The target was a MaoC/PaaZ C-terminal domain-containing protein from Virgibacillus.

Target sequence: MKFHEFTVDDTFFTDEVHMTKEKIIEFAQAYDPQFLHTDEEAAKEGPYGSITASSFHVLIAVWSEFIKMDILGEDSRGSLGVDKIQWQGPVRPGDTLTGIFKVINIKEITDKTRGIVSLEATILNQRGQEVVKGKIEVFAAV

Starting minibinder: SNSGMSDETVDTLLSYLVDLLAAARRAGNPEAVREAESAIKALLEKHPGEIWEEKYEEHLRERAQ

Predicted structure:
């Protein structure tokens, strides 16, 4: 979709992500090697009573499903940034995640080759609980 | 499912959006009402058929209480 094809309140729903224990540990060992995410025995005694996924893994896994939808596709002109990302709840082995990406703002910029699309990202688990919420800003071609 | 979502996930999304709609109506917030209605419309267009229309009405009835 080109910049002018986006409308405020446009809403996109990602496919499911299945958060297996093996994937949780693999990601965390590489990118977020906290004992809460890598060490099942130590995590049992921790604040969540079980191993949990890295919050960065949760965000990236669902973001990957959004990218696979090819909404921007060839019209992508990079990313401006992220804002007010909040980790609202734990993700445990066996959880299923889905993402809701809503267009909340559209801004023309003076360079005229691209515009800014602000997406509100909400990630839900299989119980309808919000586990991540944030704003992601991307550039779309005019 | 056809969209790469299970029926359970579609129902979870629908339930979540109906909760937002109900909260927006109780708050008397017409912008939030339009936002929730737009998202529900997008979900039902992605998952067409009488089953999801009936589930939507069921979720509404549960909250009208």
């Amino acid at each position: 979709m080109k910049f002018h094809e986006f409308t405020v309140d446009d809403t996109f729903f990602t496919d499911e992500v299945h958060m297996t224990k093996e994937k949780i540990i693999e990601f965390a060992q590489a990118y977020d090697p906290q004992f809460l995410h890598t060490d099942e025995e130590a995590a049992k005694e921790g604040p969540y009573g079980s191993i949990t996924a890295s919050s960065f893994h949760v965000l990236i896994a669902v973001w990957s499903e959004f990218i696979k939808m090819d909404i921007l596709g060839e019209d992508s002109r990079g990313s401006l940034g992220v804002d007010k990302i909040q980790w609202q709840g734990p993700v445990r082995p066996g959880d299923t995640l889905t993402g809701i990406f809503k267009v909340i703002n559209i801004k023309e910029i003076t360079d005229k080759t691209r515009g800014i699309v602000s997406l509100e990202a909400t990630i839900l688990n299989q119980r309808g609980q919000e586990v991540v919420k944030g704003k992601i800003e991307v550039f779309a071609a005019v | 499912s056809n969209s790469g979502m299970s029926d359970e996930t579609v129902d979870t999304l629908l339930s979540y959006l109906v909760d937002l709609l109900a909260a927006a109506r109780r708050a008397g917030n017409p912008e939030a009402v339009r936002e929730a209605e737009s998202a529900i419309k997008a979900l039902l267009e992605k998952h067409p058929g009488e089953i999801w229309e009936e589930k939507y009405e069921e979720h509404l009835r549960e909250r009208a209480q």

All structures and outcomes here were computed predictions, not measurements, and real binding may differ.

Round 1 applied L13I + L43V to the starting binder, the first parent. L13, in helix 1, lay against target F13, T98 and I100, while L43, in helix 2, also met F13. The pair was predicted to impair binding. Both new residues still touched F13, but I13 did not reach I100, and binder A39 lost target T11. The β-branched side chains may have fitted this surface less closely.

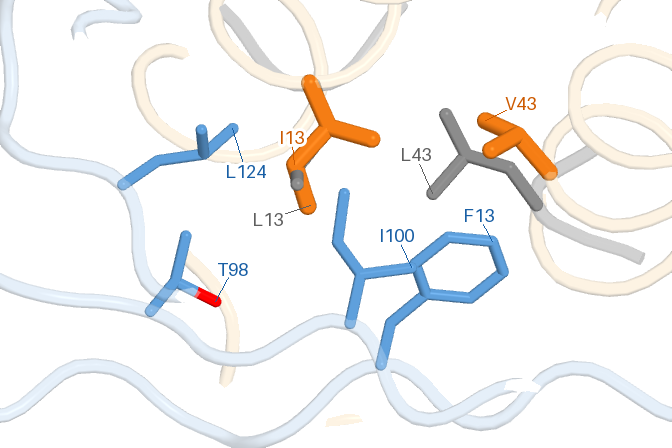
L13I + L43V near target F13, T98, I100 and L124, with old side chains in gray, new ones in orange and target residues in blue. Throughout, dashed lines are the polar contacts of just the one model drawn; the description keeps to bonds found in a majority of the models.

Round 2 tried E35R + L43E, both in helix 2. E35 formed a salt bridge with target K102 but sat near the like charge of target D9, and L43 rested on target F13. Predicted binding was greatly impaired, and the binder could not be placed reliably. A carboxylate facing an aromatic ring was a plausible cause, although neither substitution was tested alone.

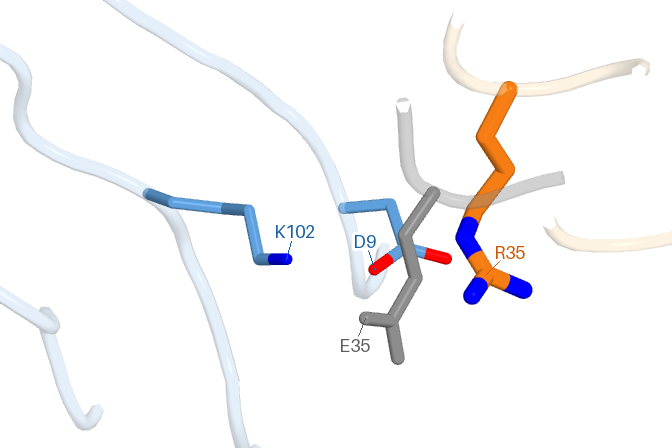
E35R with target D9 and K102.

In round 3, Y16K + S38R replaced a helix 1 tyrosine that covered target I100 and L124 and hydrogen-bonded to E130, along with a helix 2 serine that grazed target D9. The changes were predicted to impair binding severely, leaving no dependable model of the complex. Lysine probably could not replace the broad ring on that nonpolar patch, though the bulky arginine may also have interfered.

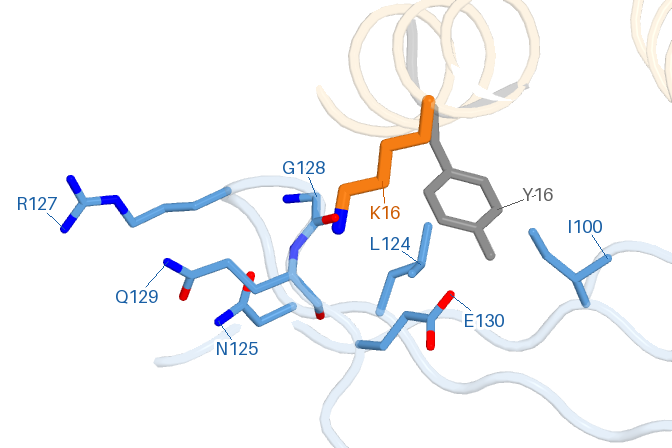
Y16K laid onto the parent's pose, with target I100, L124, N125, R127, G128, Q129 and E130.

Round 4 made S3T + E35D. S3, in the N-terminal loop, only brushed target D15, while E35 paired with target K102. The result was a predicted impairment of binding. T3 made no lasting contact, and D35 kept both the salt bridge and the unfavorable proximity to target D9. The shorter acid may have paired with poorer geometry, but the contacts showed no clear cause.

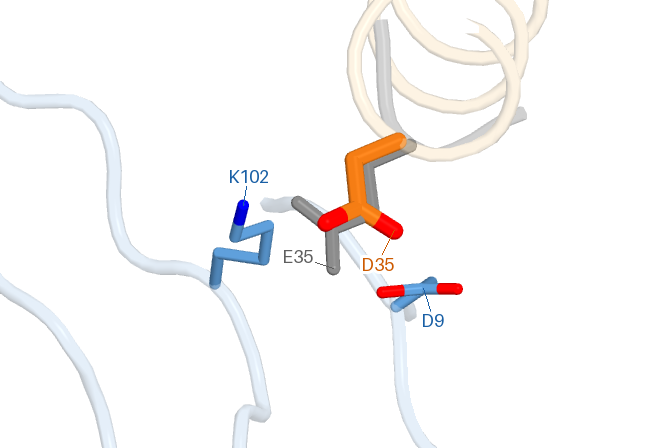
E35D beside target D9 and K102.

Round 5 combined A32G + E35R in helix 2. A32 had no stable partner on the target, and E35 lay by target K102 and D9. This combination was predicted to improve binding, and it became the parent. G32 stayed out of contact. R35 formed a salt bridge with target E120, lay along K102 and made a backbone hydrogen bond with it, and binder S38 also gained a hydrogen bond to K102. A positive charge plausibly suited a site flanked by two acids, but the glycine's share was unknown. The result also pointed to L43E as the likelier problem in round 2.

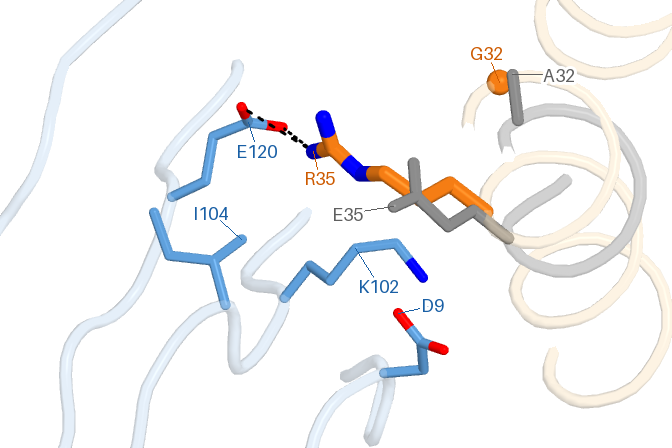
A32G + E35R with target D9, K102, I104 and E120.

Round 6 introduced N2Q + L43R. N2 made no steady contact from its loop, whereas L43 leaned on target F13. Binding was predicted to be heavily impaired, and no trustworthy pose emerged. Variants with either charge at position 43 had now fared alike, suggesting that F13 needed a nonpolar neighbor there.

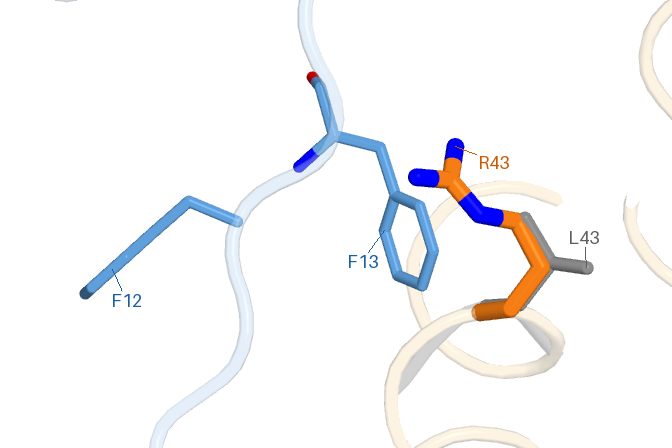
L43R superimposed on the parent's pose, with target F12 and F13.

In round 7, S6A + R34K changed a loop serine that hydrogen-bonded to target E16 through both backbone and side chain, and a helix 2 arginine that formed a salt bridge with target D9. Together they were predicted to impair binding. A6 kept only the backbone bond, K34 lost hold of D9, and binder G4 lost its backbone pairing with E16. Alanine lacks a hydroxyl and lysine lacks arginine's forked tip, so either could have weakened a polar anchor.

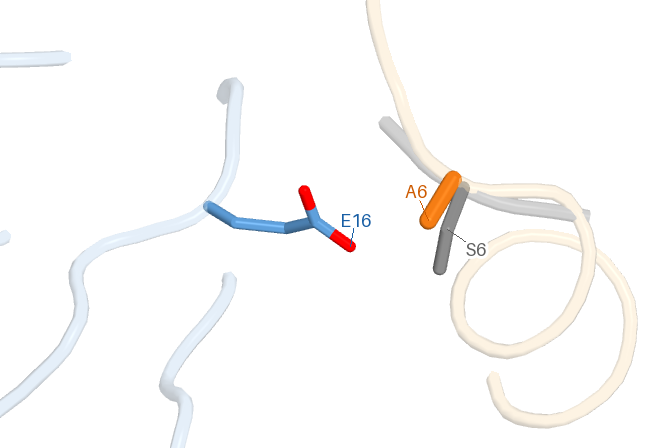
S6A next to target E16.

Round 8 tested G4N + R35H. G4 bonded backbone to backbone with target E16, and R35 engaged target K102 and E120. The prediction was for impaired binding. N4 now bonded to target D15 and H35 to target D9, while binder S38 lost its bond to K102. The new contacts apparently did not repay the old ones, perhaps because histidine is short and mostly neutral, or because the loop benefited from glycine's flexibility.

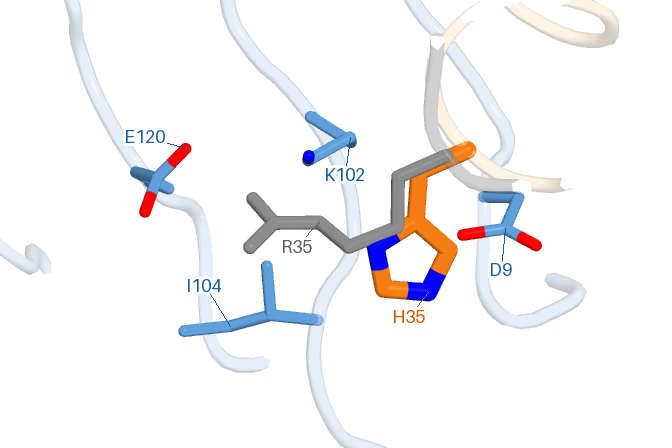
R35H among target D9, K102, I104 and E120.

Round 9, L17F + L43F, altered leucines in helices 1 and 2 that both touched target F13. It was predicted to impair binding greatly, and the binder's position became uncertain. Nonpolar character alone seemed insufficient, since two larger, rigid rings may have crowded F13 or disturbed the packing between the helices.

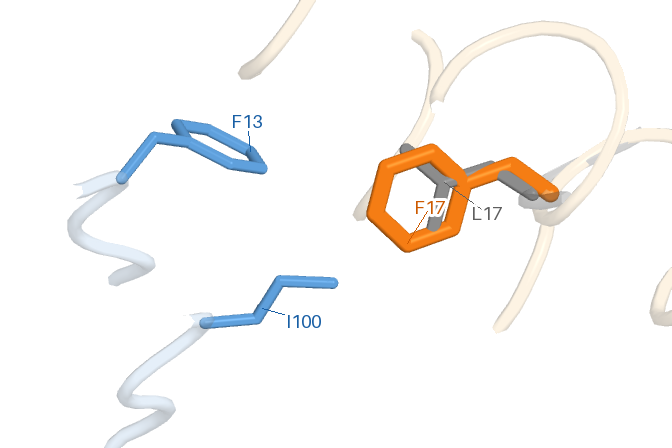
L17F with target F13 and I100.

Round 10 brought M5Q + A39L. The loop residue M5 skimmed target residues F13 to E16 and T98, and A39, in helix 2, sat against target T11. A large impairment of binding was predicted. Q5 hydrogen-bonded to the backbone of target F13 and T14, and L39 reached K102 as well as T11. However, binder G4 and R35 lost their backbone bonds to the target, and L17 left F13. The larger residue at 39 may have shifted the binder, trading established contacts for less useful ones.

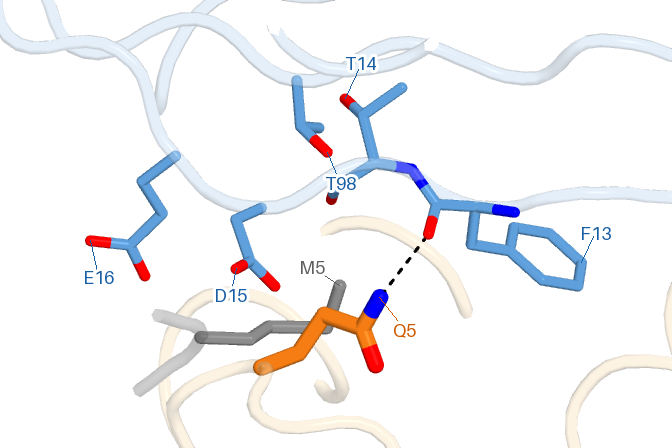
M5Q alongside target F13, T14, D15, E16 and T98.

Round 11 made the single substitution T12V in helix 1, where threonine lightly touched the target loop from N125 to G128. Predicted binding was essentially unchanged, and the parent was kept. V12 nestled against target L124 and G128, binder Y16 exchanged its bond to target E130 for bonds to T122 and K133, and G4 lost its pairing with target E16. The added nonpolar packing and the rearranged hydrogen bonds seemed to cancel.

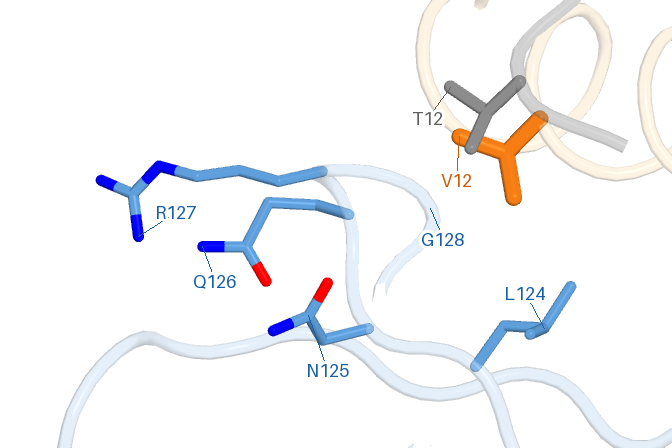
T12V with target L124, N125, Q126, R127 and G128.

In round 12, M5A + R35N changed the loosely contacting methionine and the arginine that held target K102 and E120. The pair was predicted to impair binding sharply, with no reliable structure to inspect. Asparagine can form a salt bridge with neither residue, which may have mattered, but the loss of methionine's bulk could not be excluded.

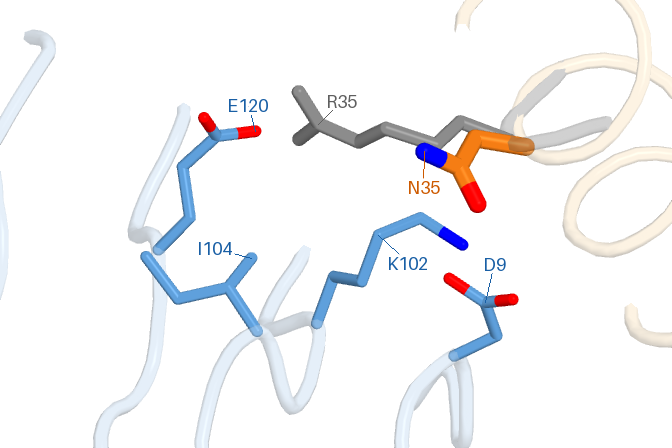
R35N laid onto the parent's pose, with target D9, K102, I104 and E120.

Round 13 examined T9N + S38K. T9, in helix 1, hydrogen-bonded to target E16 and touched T98, while S38 touched target D9 and bonded to K102. These substitutions were predicted to impair binding. N9 retained both partners and added target T96 and Q126, but K38 found no steady contact. Binder Y16 also lost target E130, and L17 lost F13. Repulsion between the new lysine and K102, or a displacement of helix 1, could have been responsible.

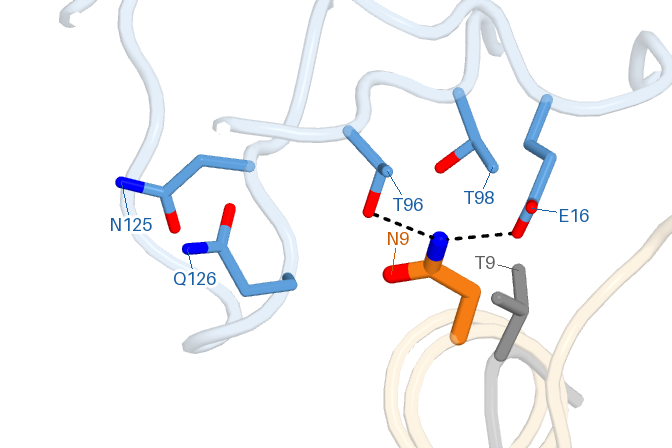
T9N near target E16, T96, T98, N125 and Q126.

Round 14 tried R35E + I51E, changing the partner of target K102 and E120 together with a helix 3 residue that had no steady target contact. Binding was predicted to stay about the same, so the parent remained. E35 resumed its salt bridge with K102, close to D9, and binder S38 lost its hydrogen bond. This tempered the reading of round 5: arginine was not clearly superior to glutamate, and either A32G had contributed then or I51E compensated now.

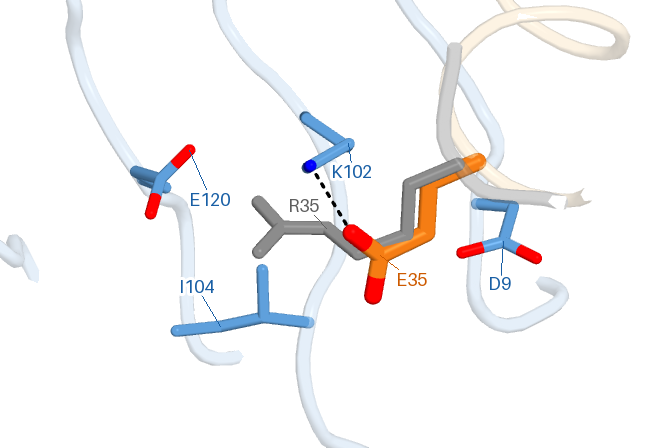
R35E with target D9, K102, I104 and E120.

Round 15 placed A39E + K46Q in helix 2, where A39 met target T11 and K46 lay against target F13. Predicted binding was impaired. E39 formed a salt bridge with target K102, and Q46 kept F13 while bonding to the backbone of T11. Yet binder R35 stopped packing against K102 and now sat near its like charge, and G4 lost its bond to target E16. The new salt bridge may have disrupted a better arrangement around K102.

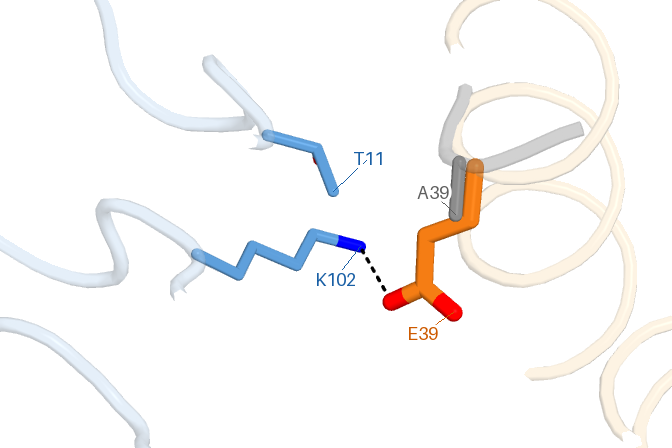
A39E beside target T11 and K102.

Round 16 made L13V alone, at the leucine contacting target F13, T98 and I100. The substitution was predicted to improve binding and was carried into a new parent. V13 kept F13 and T98, binder T12 settled against target L124 and G128, Y16 switched from target E130 to T122, and L17 lost F13. The smaller side chain may have let helix 1 seat more comfortably. Isoleucine had touched the same residues in round 1, so that outcome may have reflected its extra carbon, the accompanying L43V or the different parent.

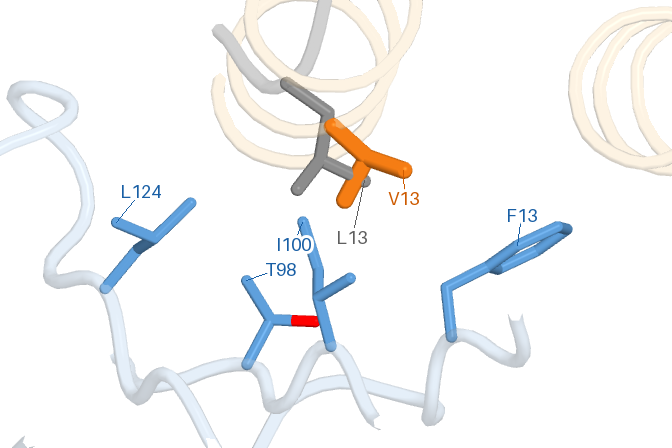
L13V with target F13, T98, I100 and L124.

Round 17 changed two loop residues through N29D + H47F. N29 hydrogen-bonded to target D9, and H47 had no persistent target contact. The pair was predicted to improve binding, and both substitutions were kept. Neither new residue held the target, but binder Y16 regained target E130 and L17 regained F13, while M5 lost packing with F13 and T12 with L124 and G128. The contacts did not explain the gain, which may have come indirectly from the binder's own conformation.

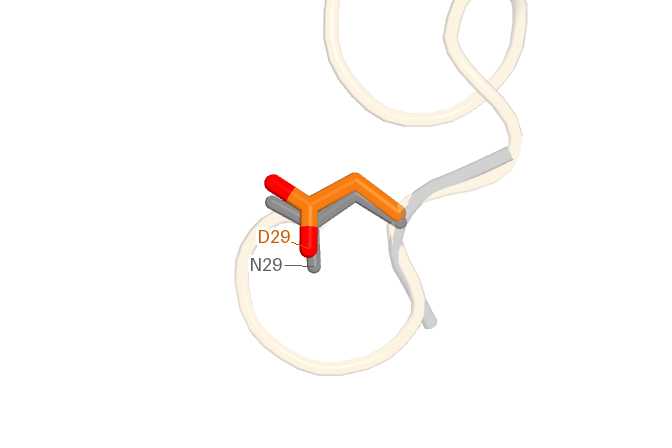
N29D, with the earlier binder laid onto the new pose and no target residue near enough to draw.

The best design carried L13V + N29D + A32G + E35R + H47F. Its interface was modelled with confidence, and together these substitutions were predicted to improve binding greatly over the start.

Final minibinder: SNSGMSDETVDTVLSYLVDLLAAARRAGDPEGVRRAESAIKALLEKFPGEIWEEKYEEHLRERAQ

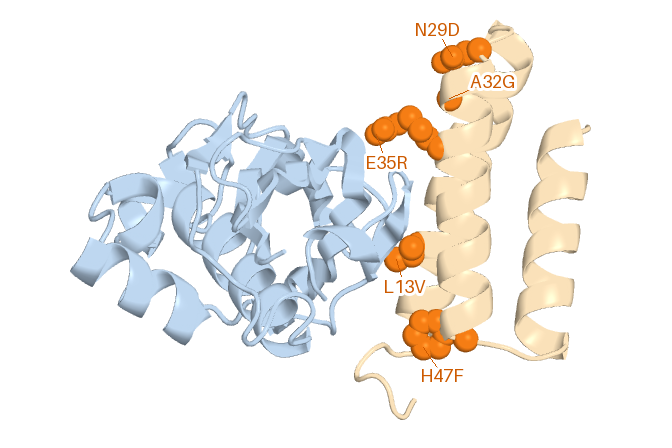
The whole final complex, with the target in pale blue, the binder in pale orange and side chains that differ from the start as orange spheres.

Overall, the predictions favored a binder that surrounded target F13 with moderately sized aliphatic groups: V13, L17, L43 and the hydrocarbon stem of K46. They favored an aromatic residue at 16, where tyrosine covered target I100 and L124 and bonded to E130. Polar anchors completed the interface. The small binder residues G4, S6 and T9 hydrogen-bonded to target E16, R34 paired with target D9, and S38 bonded to target K102. Position 35 appeared to suit a long charged side chain, either arginine reaching target E120 or glutamate pairing with K102.

The predictions disfavored variants with a charge at 43, phenylalanines at both 17 and 43, lysine at 16, shorter residues at 35, long basic residues at 38, or leucine or glutamate in place of A39. Each of these came from paired substitutions, so individual blame remained an inference. Additional contacts did not in themselves improve predicted binding, and the favored design combined an uncrowded fit around F13 with intact polar anchors.